# Mutating a nanobody against a MoaD/ThiS family protein

The target is a MoaD/ThiS family protein from Eubacteriales, or possibly one domain of it: MITVKYIGLYSDLAGITEEKLEIPAEGTTARQLAIELCERFGPEFEHVVFESNRSGWSCAMFINGRAASMKSPIQDGNVITITYQLEGGD

The starting binder is a nanobody: QVQLVESGGGLVQPGGSLRLSCAASRSVEDFVRYGWYRQAPGKERESVASHKVLRPIEYADSVKGRFTISRDNAKNTVYLQMNSLKPEDTAVYYCTTKYLGDRYDSWGQGTQVTVSS

The predicted pose of the binder on its target:
Amino acid sequence: MITVKYIGLYSDLAGITEEKLEIPAEGTTARQLAIELCERFGPEFEHVVFESNRSGWSCAMFINGRAASMKSPIQDGNVITITYQLEGGD
Amino acid sequence: QVQLVESGGGLVQPGGSLRLSCAASRSVEDFVRYGWYRQAPGKERESVASHKVLRPIEYADSVKGRFTISRDNAKNTVYLQMNSLKPEDTAVYYCTTKYLGDRYDSWGQGTQVTVSS
Repeated sequence: MITVKYIGLYSDLAGITEEKLEIPAEGTTARQLAIELCERFGPEFEHVVFESNRSGWSCAMFINGRAASMKSPIQDGNVITITYQLEGGD
Repeated sequence: QVQLVESGGGLVQPGGSLRLSCAASRSVEDFVRYGWYRQAPGKERESVASHKVLRPIEYADSVKGRFTISRDNAKNTVYLQMNSLKPEDTAVYYCTTKYLGDRYDSWGQGTQVTVSS
């Protein structure tokens, strides 16, 4: 089981703030998680998660508090946070 | 417009093995789900193996422990390893995929597998 947390707009579009998901025993990747969530929550969610052509994030994804790339591994017990891209860090 | 091309079928004796390949024209990392179906003469098409990318791989009861589905992201290819083949495994095998944002699943043209003495 992993925990996925949705911040602000992401929670509005998902209709929930937090959920637990089962993942394969061998784990998954941040990209594969994002694809599953976009399939479930629909195109408005996809639009704010991926750049067009899905080559990069429009959101920020954190795995246990560390920023994730699309290739970042996700393992059982991880806490995933999906939130805004905030450049500048103020 | 993904194109799926199956290969690796053929004639094999009972107890033998085959590895089916499905080459995809788009990145297999973008699959929401992928799998293999088969259809024997006079029978309805049935799911053999399927993988929704965050769910456990599912196998038909008749092939559990003998067949293994996998994918190779670098080669844009999905595989079906078939071991301990039986005459009842004789069928045309189809690769299927669904990509994020596509309305419908895509299907290959199929590859024949014949298991006979």

The site centres on a helical stretch of the target, where Arg31, Glu36 and Glu39 lie among Gln32, Leu33, Ile35 and Cys38. Around it are helical Glu46, strand residue Leu21 and loop residues including Ile23, Pro24, Thr28, Phe50 and Arg54. Numbering is sequential along each chain, rather than following an antibody scheme.

Every structure here is a prediction, and every outcome is inferred from those structures without any measurement. Each candidate is compared with the template, the best design up to that point.

## L100D

Q: The binder's Leu100, in CDR3, nestles against target Ile35, Cys38, Glu39, Glu46 and Arg54, and its backbone hydrogen-bonds to Arg54. What does aspartate do here?

A: Predicted affinity is lower, and the template stays. The binder can no longer be placed reliably. Aspartate probably gives up nonpolar contact while bringing negative charge close to the target's glutamates.

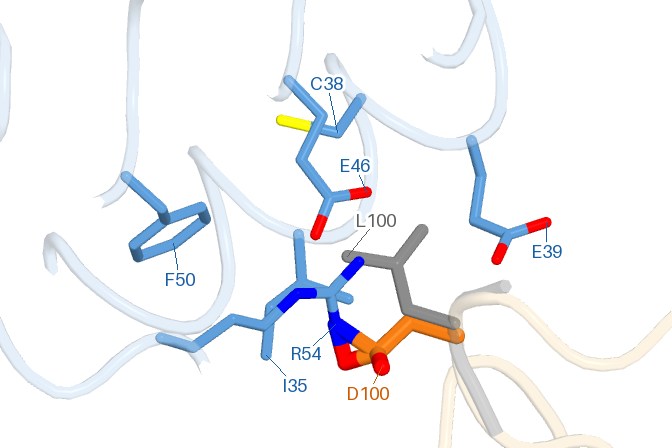
L100D is shown with the old side chain in gray, the new one in orange, and target Ile35, Cys38, Glu39, Glu46, Phe50 and Arg54 in blue. In every panel, a dashed line is a polar contact in that particular model; the text counts only contacts that most of the models share.

## V32L

Q: In CDR1, the binder's Val32 rests against target Glu39. How does the larger leucine fare?

A: The mutation is predicted to destabilize the complex and is dropped. No dependable binding arrangement emerges. Leucine is still hydrophobic, so the difficulty may lie in its size and shape.

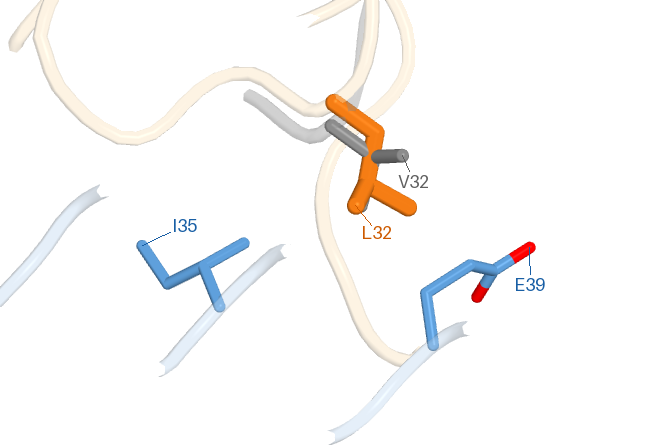
V32L is shown near target Ile35 and Glu39.

## D30H

Q: The binder's Asp30, also in CDR1, forms a salt bridge with target Arg31. What happens with histidine?

A: The modelled interface deteriorates, so aspartate stays. The candidate's position on the target is uncertain. Histidine removes the negative charge, and its polar ring presumably offers too little in exchange.

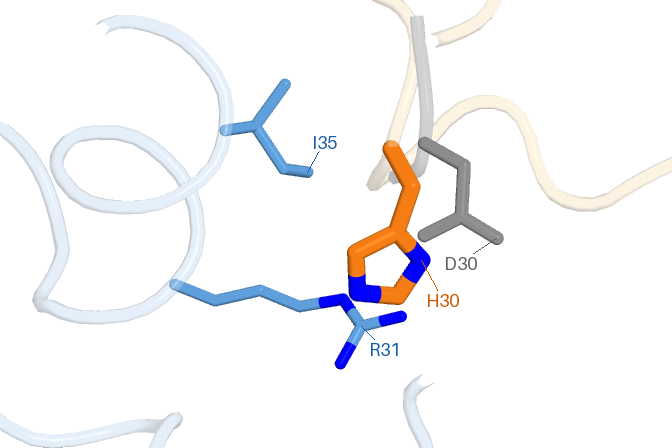
The D30H variant is laid onto the earlier design's pose, beside target Arg31 and Ile35.

## V32A

Q: What if the binder's Val32, touching target Glu39, shrinks to alanine?

A: This is predicted to be damaging, and valine is kept. The binder finds no convincing placement. A lone methyl group may leave unfilled the space that valine occupies against the helix.

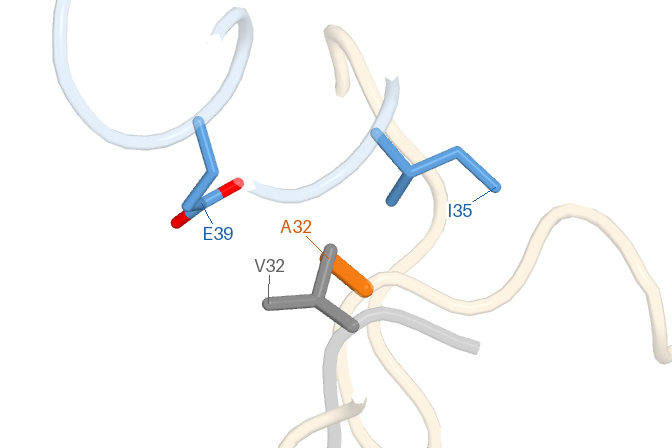
V32A is shown with target Ile35 and Glu39.

## D30Q

Q: Glutamine is longer than aspartate and neutral. What follows when it replaces the binder's Asp30, the partner of target Arg31?

A: The candidate has lower predicted affinity and is set aside, with its binding geometry unresolved. Like histidine, glutamine probably sacrifices the salt bridge without a compensating contact.

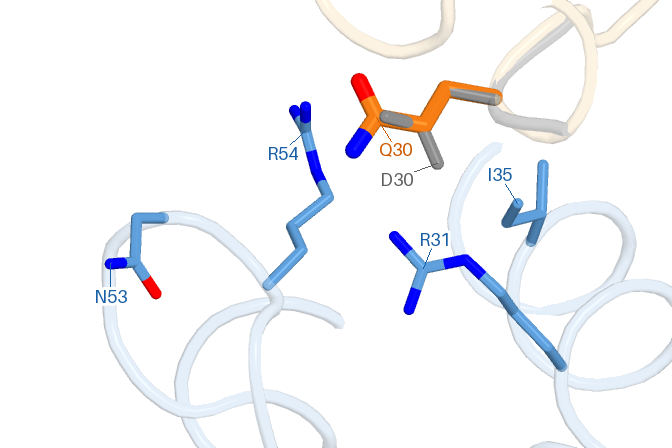
The D30Q variant is overlaid on the earlier design's pose, with target Arg31, Ile35, Asn53 and Arg54.

## R33K

Q: The binder's Arg33, in CDR1, only grazes target Glu39. What is the effect of lysine?

A: The mutation is predicted to be tolerated, with no real gain, so the template is unchanged. Lys33 makes no lasting contact with the target. The charge is preserved, and the lost touch was probably worth little.

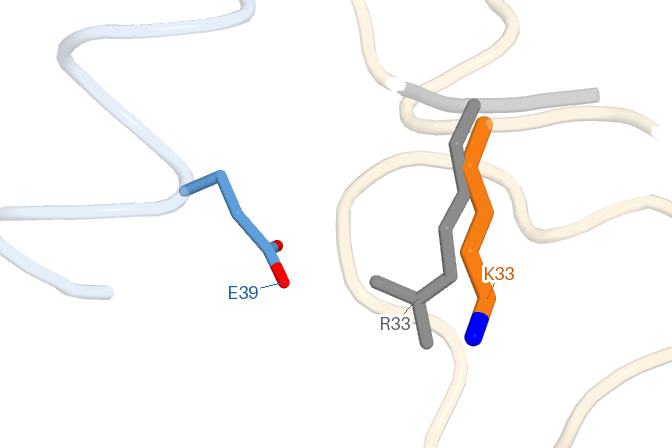
R33K is shown alongside target Glu39.

## V32I

Q: Isoleucine keeps valine's branching and adds a carbon. How does it do in place of the binder's Val32, against target Glu39?

A: The modelled interface deteriorates, and the mutation is discarded. Again the placement is unreliable. With alanine, leucine and isoleucine all falling short, this position seems to need a close match to valine's size and shape.

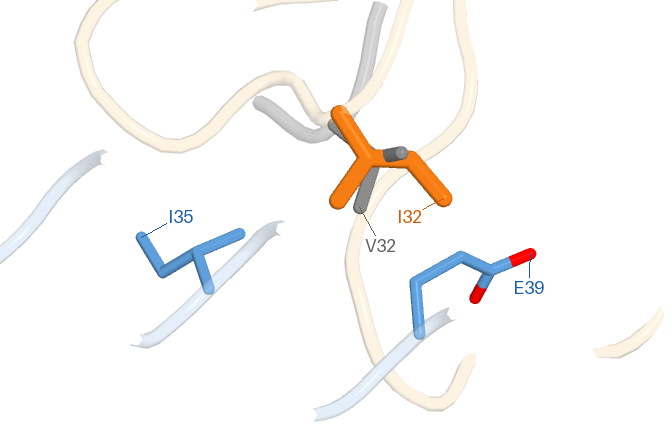
V32I is shown next to target Ile35 and Glu39.

## L54M

Q: In CDR2, the binder's Leu54 lies against target Thr28, Leu33 and Glu36. What does methionine change?

A: It is predicted to stabilize the complex, and this candidate becomes the template. Met54 touches the same residues, so the contacts alone do not explain the gain. Its flexible, unbranched chain may settle more comfortably between helix and loop.

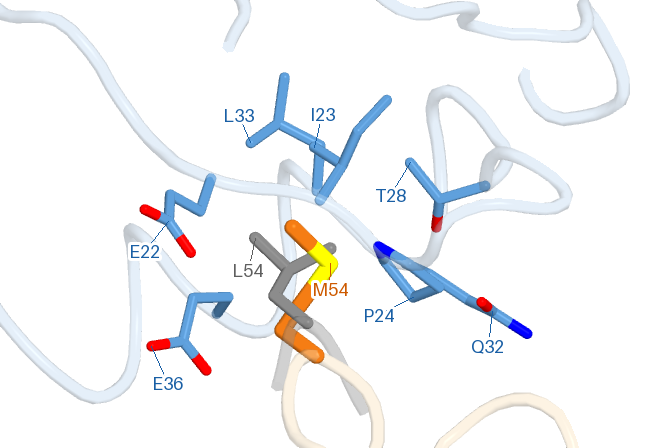
L54M is shown among target Glu22, Ile23, Pro24, Thr28, Gln32, Leu33 and Glu36.

## K98N

Q: The binder's Lys98, in CDR3, makes a salt bridge with target Glu39. What comes of substituting asparagine?

A: Predicted affinity is lower, so lysine remains. The candidate has no well-defined position on the target. Asparagine is shorter and uncharged, and the loss of the ion pair is the likely cause.

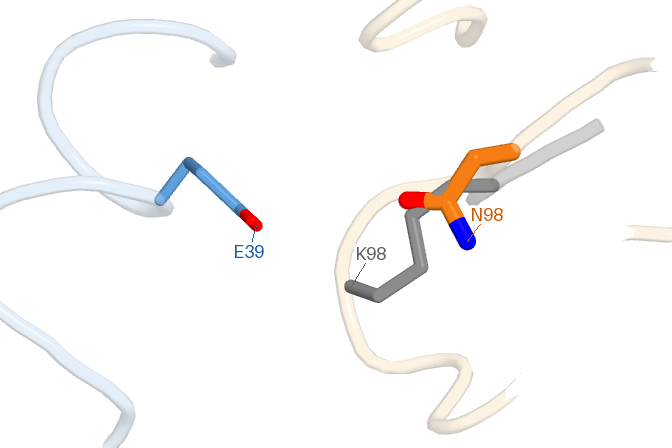
K98N is shown facing target Glu39.

## L100D on the Met54 template

Q: The binder's Leu100 now touches target Phe50 as well as Ile35, Cys38, Glu39, Glu46 and Arg54, keeping its backbone hydrogen bond. How does aspartate fare in this setting?

A: It is predicted to be severely damaging and is not kept. The binding arrangement is again uncertain. Methionine in CDR2 apparently cannot offset a carboxylate placed among nonpolar and acidic neighbours.

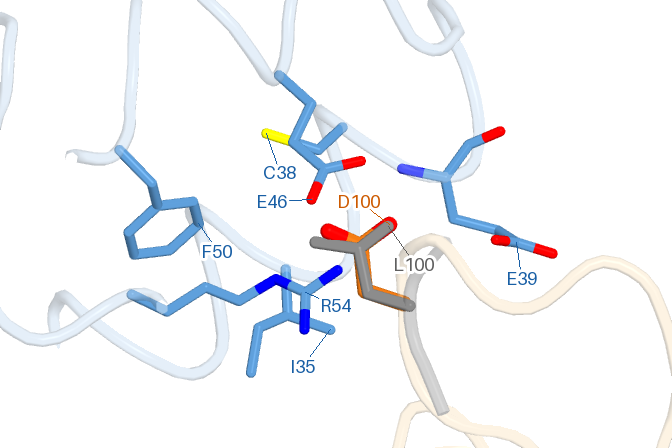
The L100D variant is laid onto the earlier design's pose, amid target Ile35, Cys38, Glu39, Glu46, Phe50 and Arg54.

## K52R

Q: The binder's Lys52, in CDR2, has no consistent contact with the target. What happens when it becomes arginine?

A: The modelled interface improves greatly, and K52R joins L54M in the template. Arg52 forms a salt bridge with target Glu36. The binder's Val53 also gains contact with target Ile35 and Glu36, and its Asp30 with target Arg54. Arginine's reach and broad guanidinium group probably secure a pairing that lysine could not, helping nearby residues to seat.

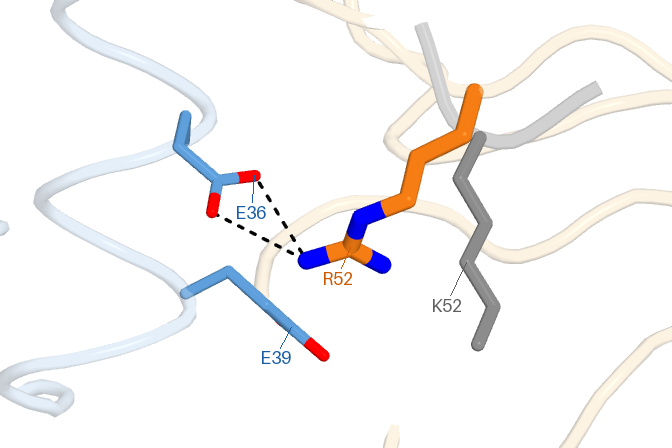
K52R is shown with target Glu36 and Glu39.

## E29D

Q: In CDR1, the binder's Glu29 leans on target Arg31. What does the shorter aspartate do?

A: Predicted affinity is essentially unchanged, and the template keeps glutamate. Asp29 still touches Arg31 and adds a backbone hydrogen bond to it, while the binder's Asp30 loses its close packing with target Arg54. The gain and loss may cancel.

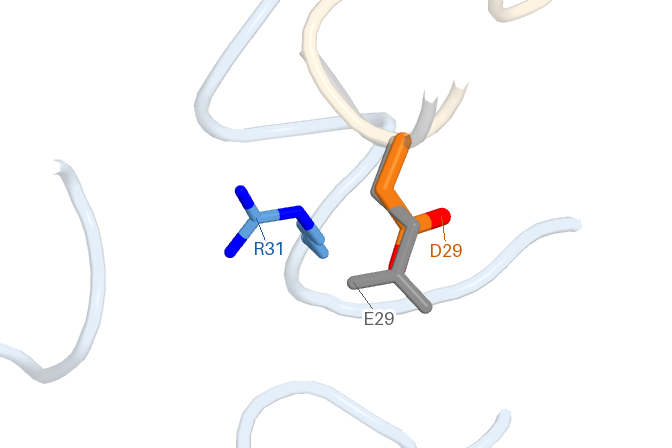
E29D is shown beside target Arg31.

## E29W

Q: What if the binder's Glu29, against target Arg31, becomes a bulky tryptophan?

A: The mutation is predicted to destabilize the complex and is left behind. Trp29 contacts Arg31 and makes a backbone hydrogen bond to it, much as aspartate does. Since aspartate is tolerated, the cost may come from the added bulk or from losing negative charge beside the arginine.

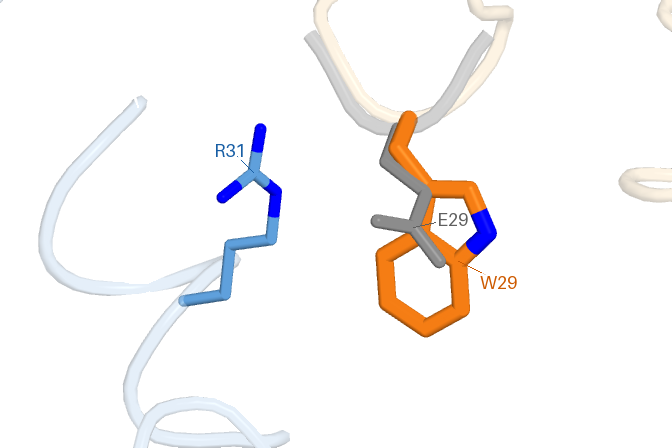
E29W is shown against target Arg31.

## D30F

Q: In the current template, the binder's Asp30 forms salt bridges with target Arg31 and Arg54 and rests against the latter. What is the result of phenylalanine?

A: It is predicted to be highly advantageous, and the template takes it up. Phe30 fits against target Arg31, Ile35, Phe50 and Arg54, and the binder's Val32 gains contact with Ile35. Burying a nonpolar ring among these side chains probably more than repays the lost salt bridges. The more polar histidine and glutamine may be unable to do this, although they were tried on an earlier template.

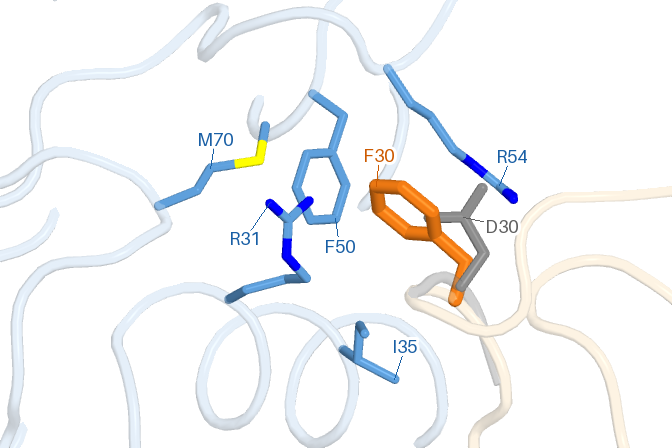
D30F is shown among target Arg31, Ile35, Phe50, Arg54 and Met70.

## V53L

Q: The binder's Val53, in CDR2, sits on target Gln32, Ile35 and Glu36. How does leucine compare?

A: Predicted affinity is much lower, so valine stays. Leu53 keeps Gln32 and Ile35 but loses Glu36. The binder's Met54 parts from target Ile23 and Thr28, and its Val32 from target Ile35, although its Lys98 lies closer against target Glu39. The longer side chain may wedge CDR2 away from the surface.

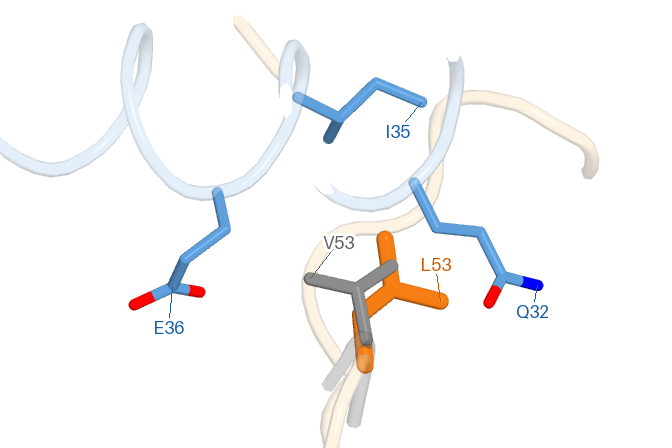
V53L is shown with target Gln32, Ile35 and Glu36.

## L100Y

Q: The binder's Leu100 is surrounded by target Ile35, Cys38, Glu39, Glu46, Phe50 and Arg54. What does tyrosine do there?

A: The modelled interface deteriorates sharply, and leucine is retained. No trustworthy placement is found. The rigid ring and its hydroxyl may be too large and polar for the space that leucine fills.

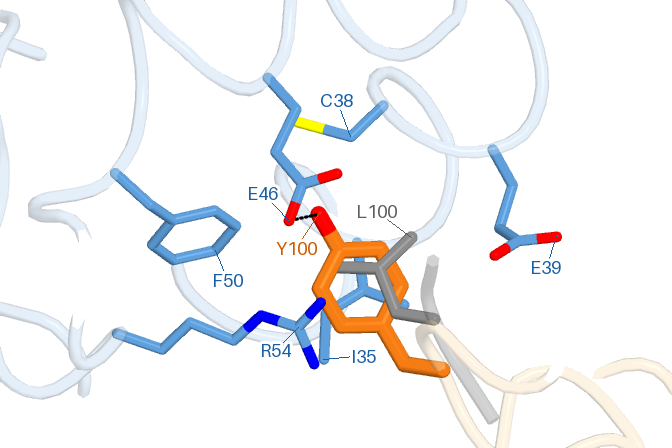
L100Y is shown amid target Ile35, Cys38, Glu39, Glu46, Phe50 and Arg54.

## R55Y

Q: The binder's Arg55, in CDR2, began in a salt bridge with target Glu36 but now only brushes target Pro24. What follows from tyrosine?

A: It is predicted to destabilize the complex strongly and is not adopted. Tyr55 makes only glancing contact with target Glu22, Pro24, Glu36 and Arg40, while the binder's Val53 loses target Ile35 and Glu36. The ring may shift the loop, and removing positive charge near the glutamates could add to the cost.

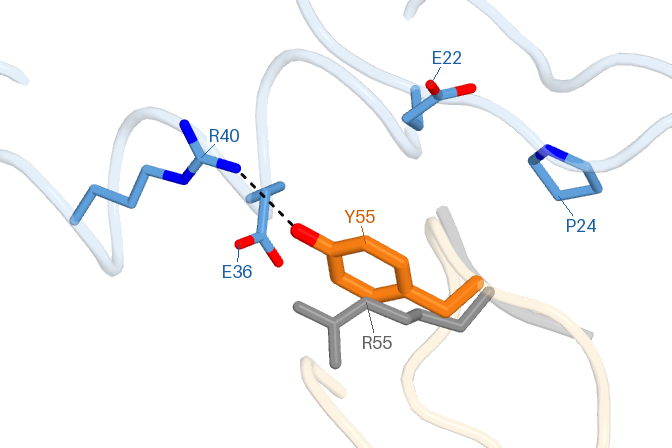
R55Y is shown near target Glu22, Pro24, Glu36 and Arg40.

## K98T

Q: The binder's Lys98 still pairs with target Glu39. How does threonine fare in its place?

A: Predicted affinity is far lower, and the template stands. The binder's position becomes uncertain. Threonine, like asparagine, is short and neutral, which suggests that this position needs reach and positive charge.

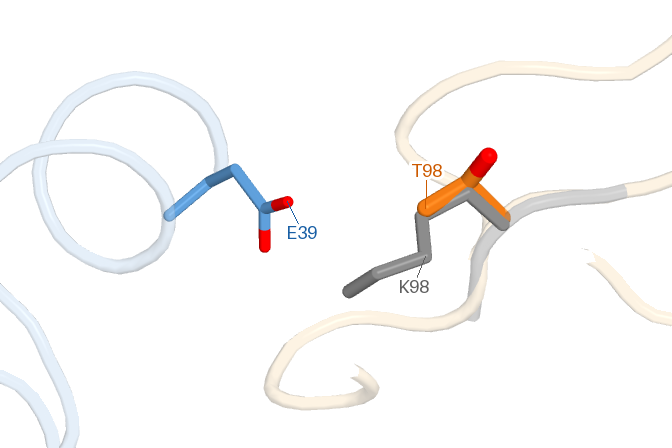
The K98T variant is overlaid on the earlier design's pose, next to target Glu39.

## L100R

Q: What happens when arginine replaces the binder's Leu100, among target Ile35, Cys38, Glu39, Glu46, Phe50 and Arg54?

A: The mutation is predicted to be very damaging and is dropped. No reliable arrangement emerges, despite the glutamates available as partners. Taken with aspartate and tyrosine, this suggests a spot suited to a moderately sized nonpolar side chain.

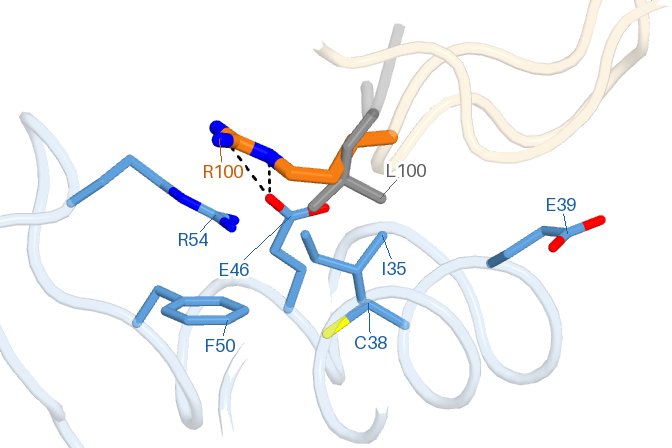
L100R is shown with target Ile35, Cys38, Glu39, Glu46, Phe50 and Arg54.

## The final design

The best design overall carries D30F/K52R/L54M: QVQLVESGGGLVQPGGSLRLSCAASRSVEFFVRYGWYRQAPGKERESVASHRVMRPIEYADSVKGRFTISRDNAKNTVYLQMNSLKPEDTAVYYCTTKYLGDRYDSWGQGTQVTVSS

Its predicted affinity is far higher than that of the starting nanobody, and its interface is modelled with confidence.

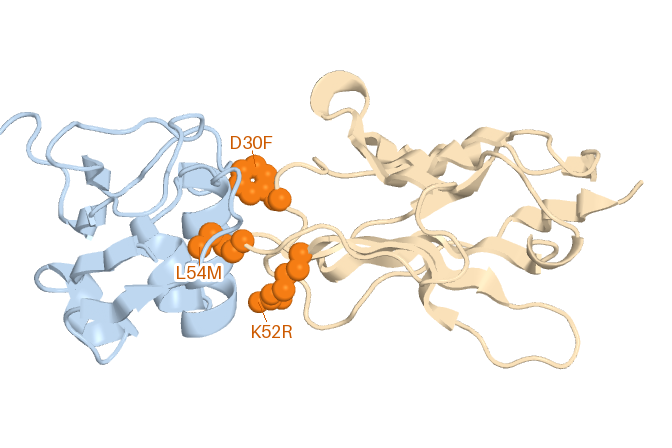
The whole final complex has the target in pale blue, the binder in pale orange, and side chains that differ from the start as orange spheres.

## What this target wants from a binder

The predictions favor well-fitted nonpolar side chains around target Ile35. The binder supplies Phe30, which also reaches target Arg31, Phe50 and Arg54, and Leu100, whose backbone hydrogen-bonds to target Arg54. Its valines at 32 and 53 complete this cluster. Further along, a flexible methionine at binder position 54 lies against target Leu21, Ile23, Thr28, Gln32, Leu33 and Glu36.

They also favor long, positive side chains facing the helix's glutamates: binder Arg52 for target Glu36, and binder Lys98 for target Glu39. An acidic residue at binder position 29 suits target Arg31, and the binder's Tyr99 adds a hydrogen bond to target Arg54. Binder position 33 appears to accept either arginine or lysine.

In the binder, the predictions argue against resizing Val32, enlarging Val53, making position 98 short and neutral, or putting a charge or tyrosine at 100. They likewise disfavor histidine or glutamine at 30, tryptophan at 29 and tyrosine at 55. On this surface, an aromatic ring seems to pay where it can be buried, as at position 30, and even a conservative change can be costly where the fit is already close.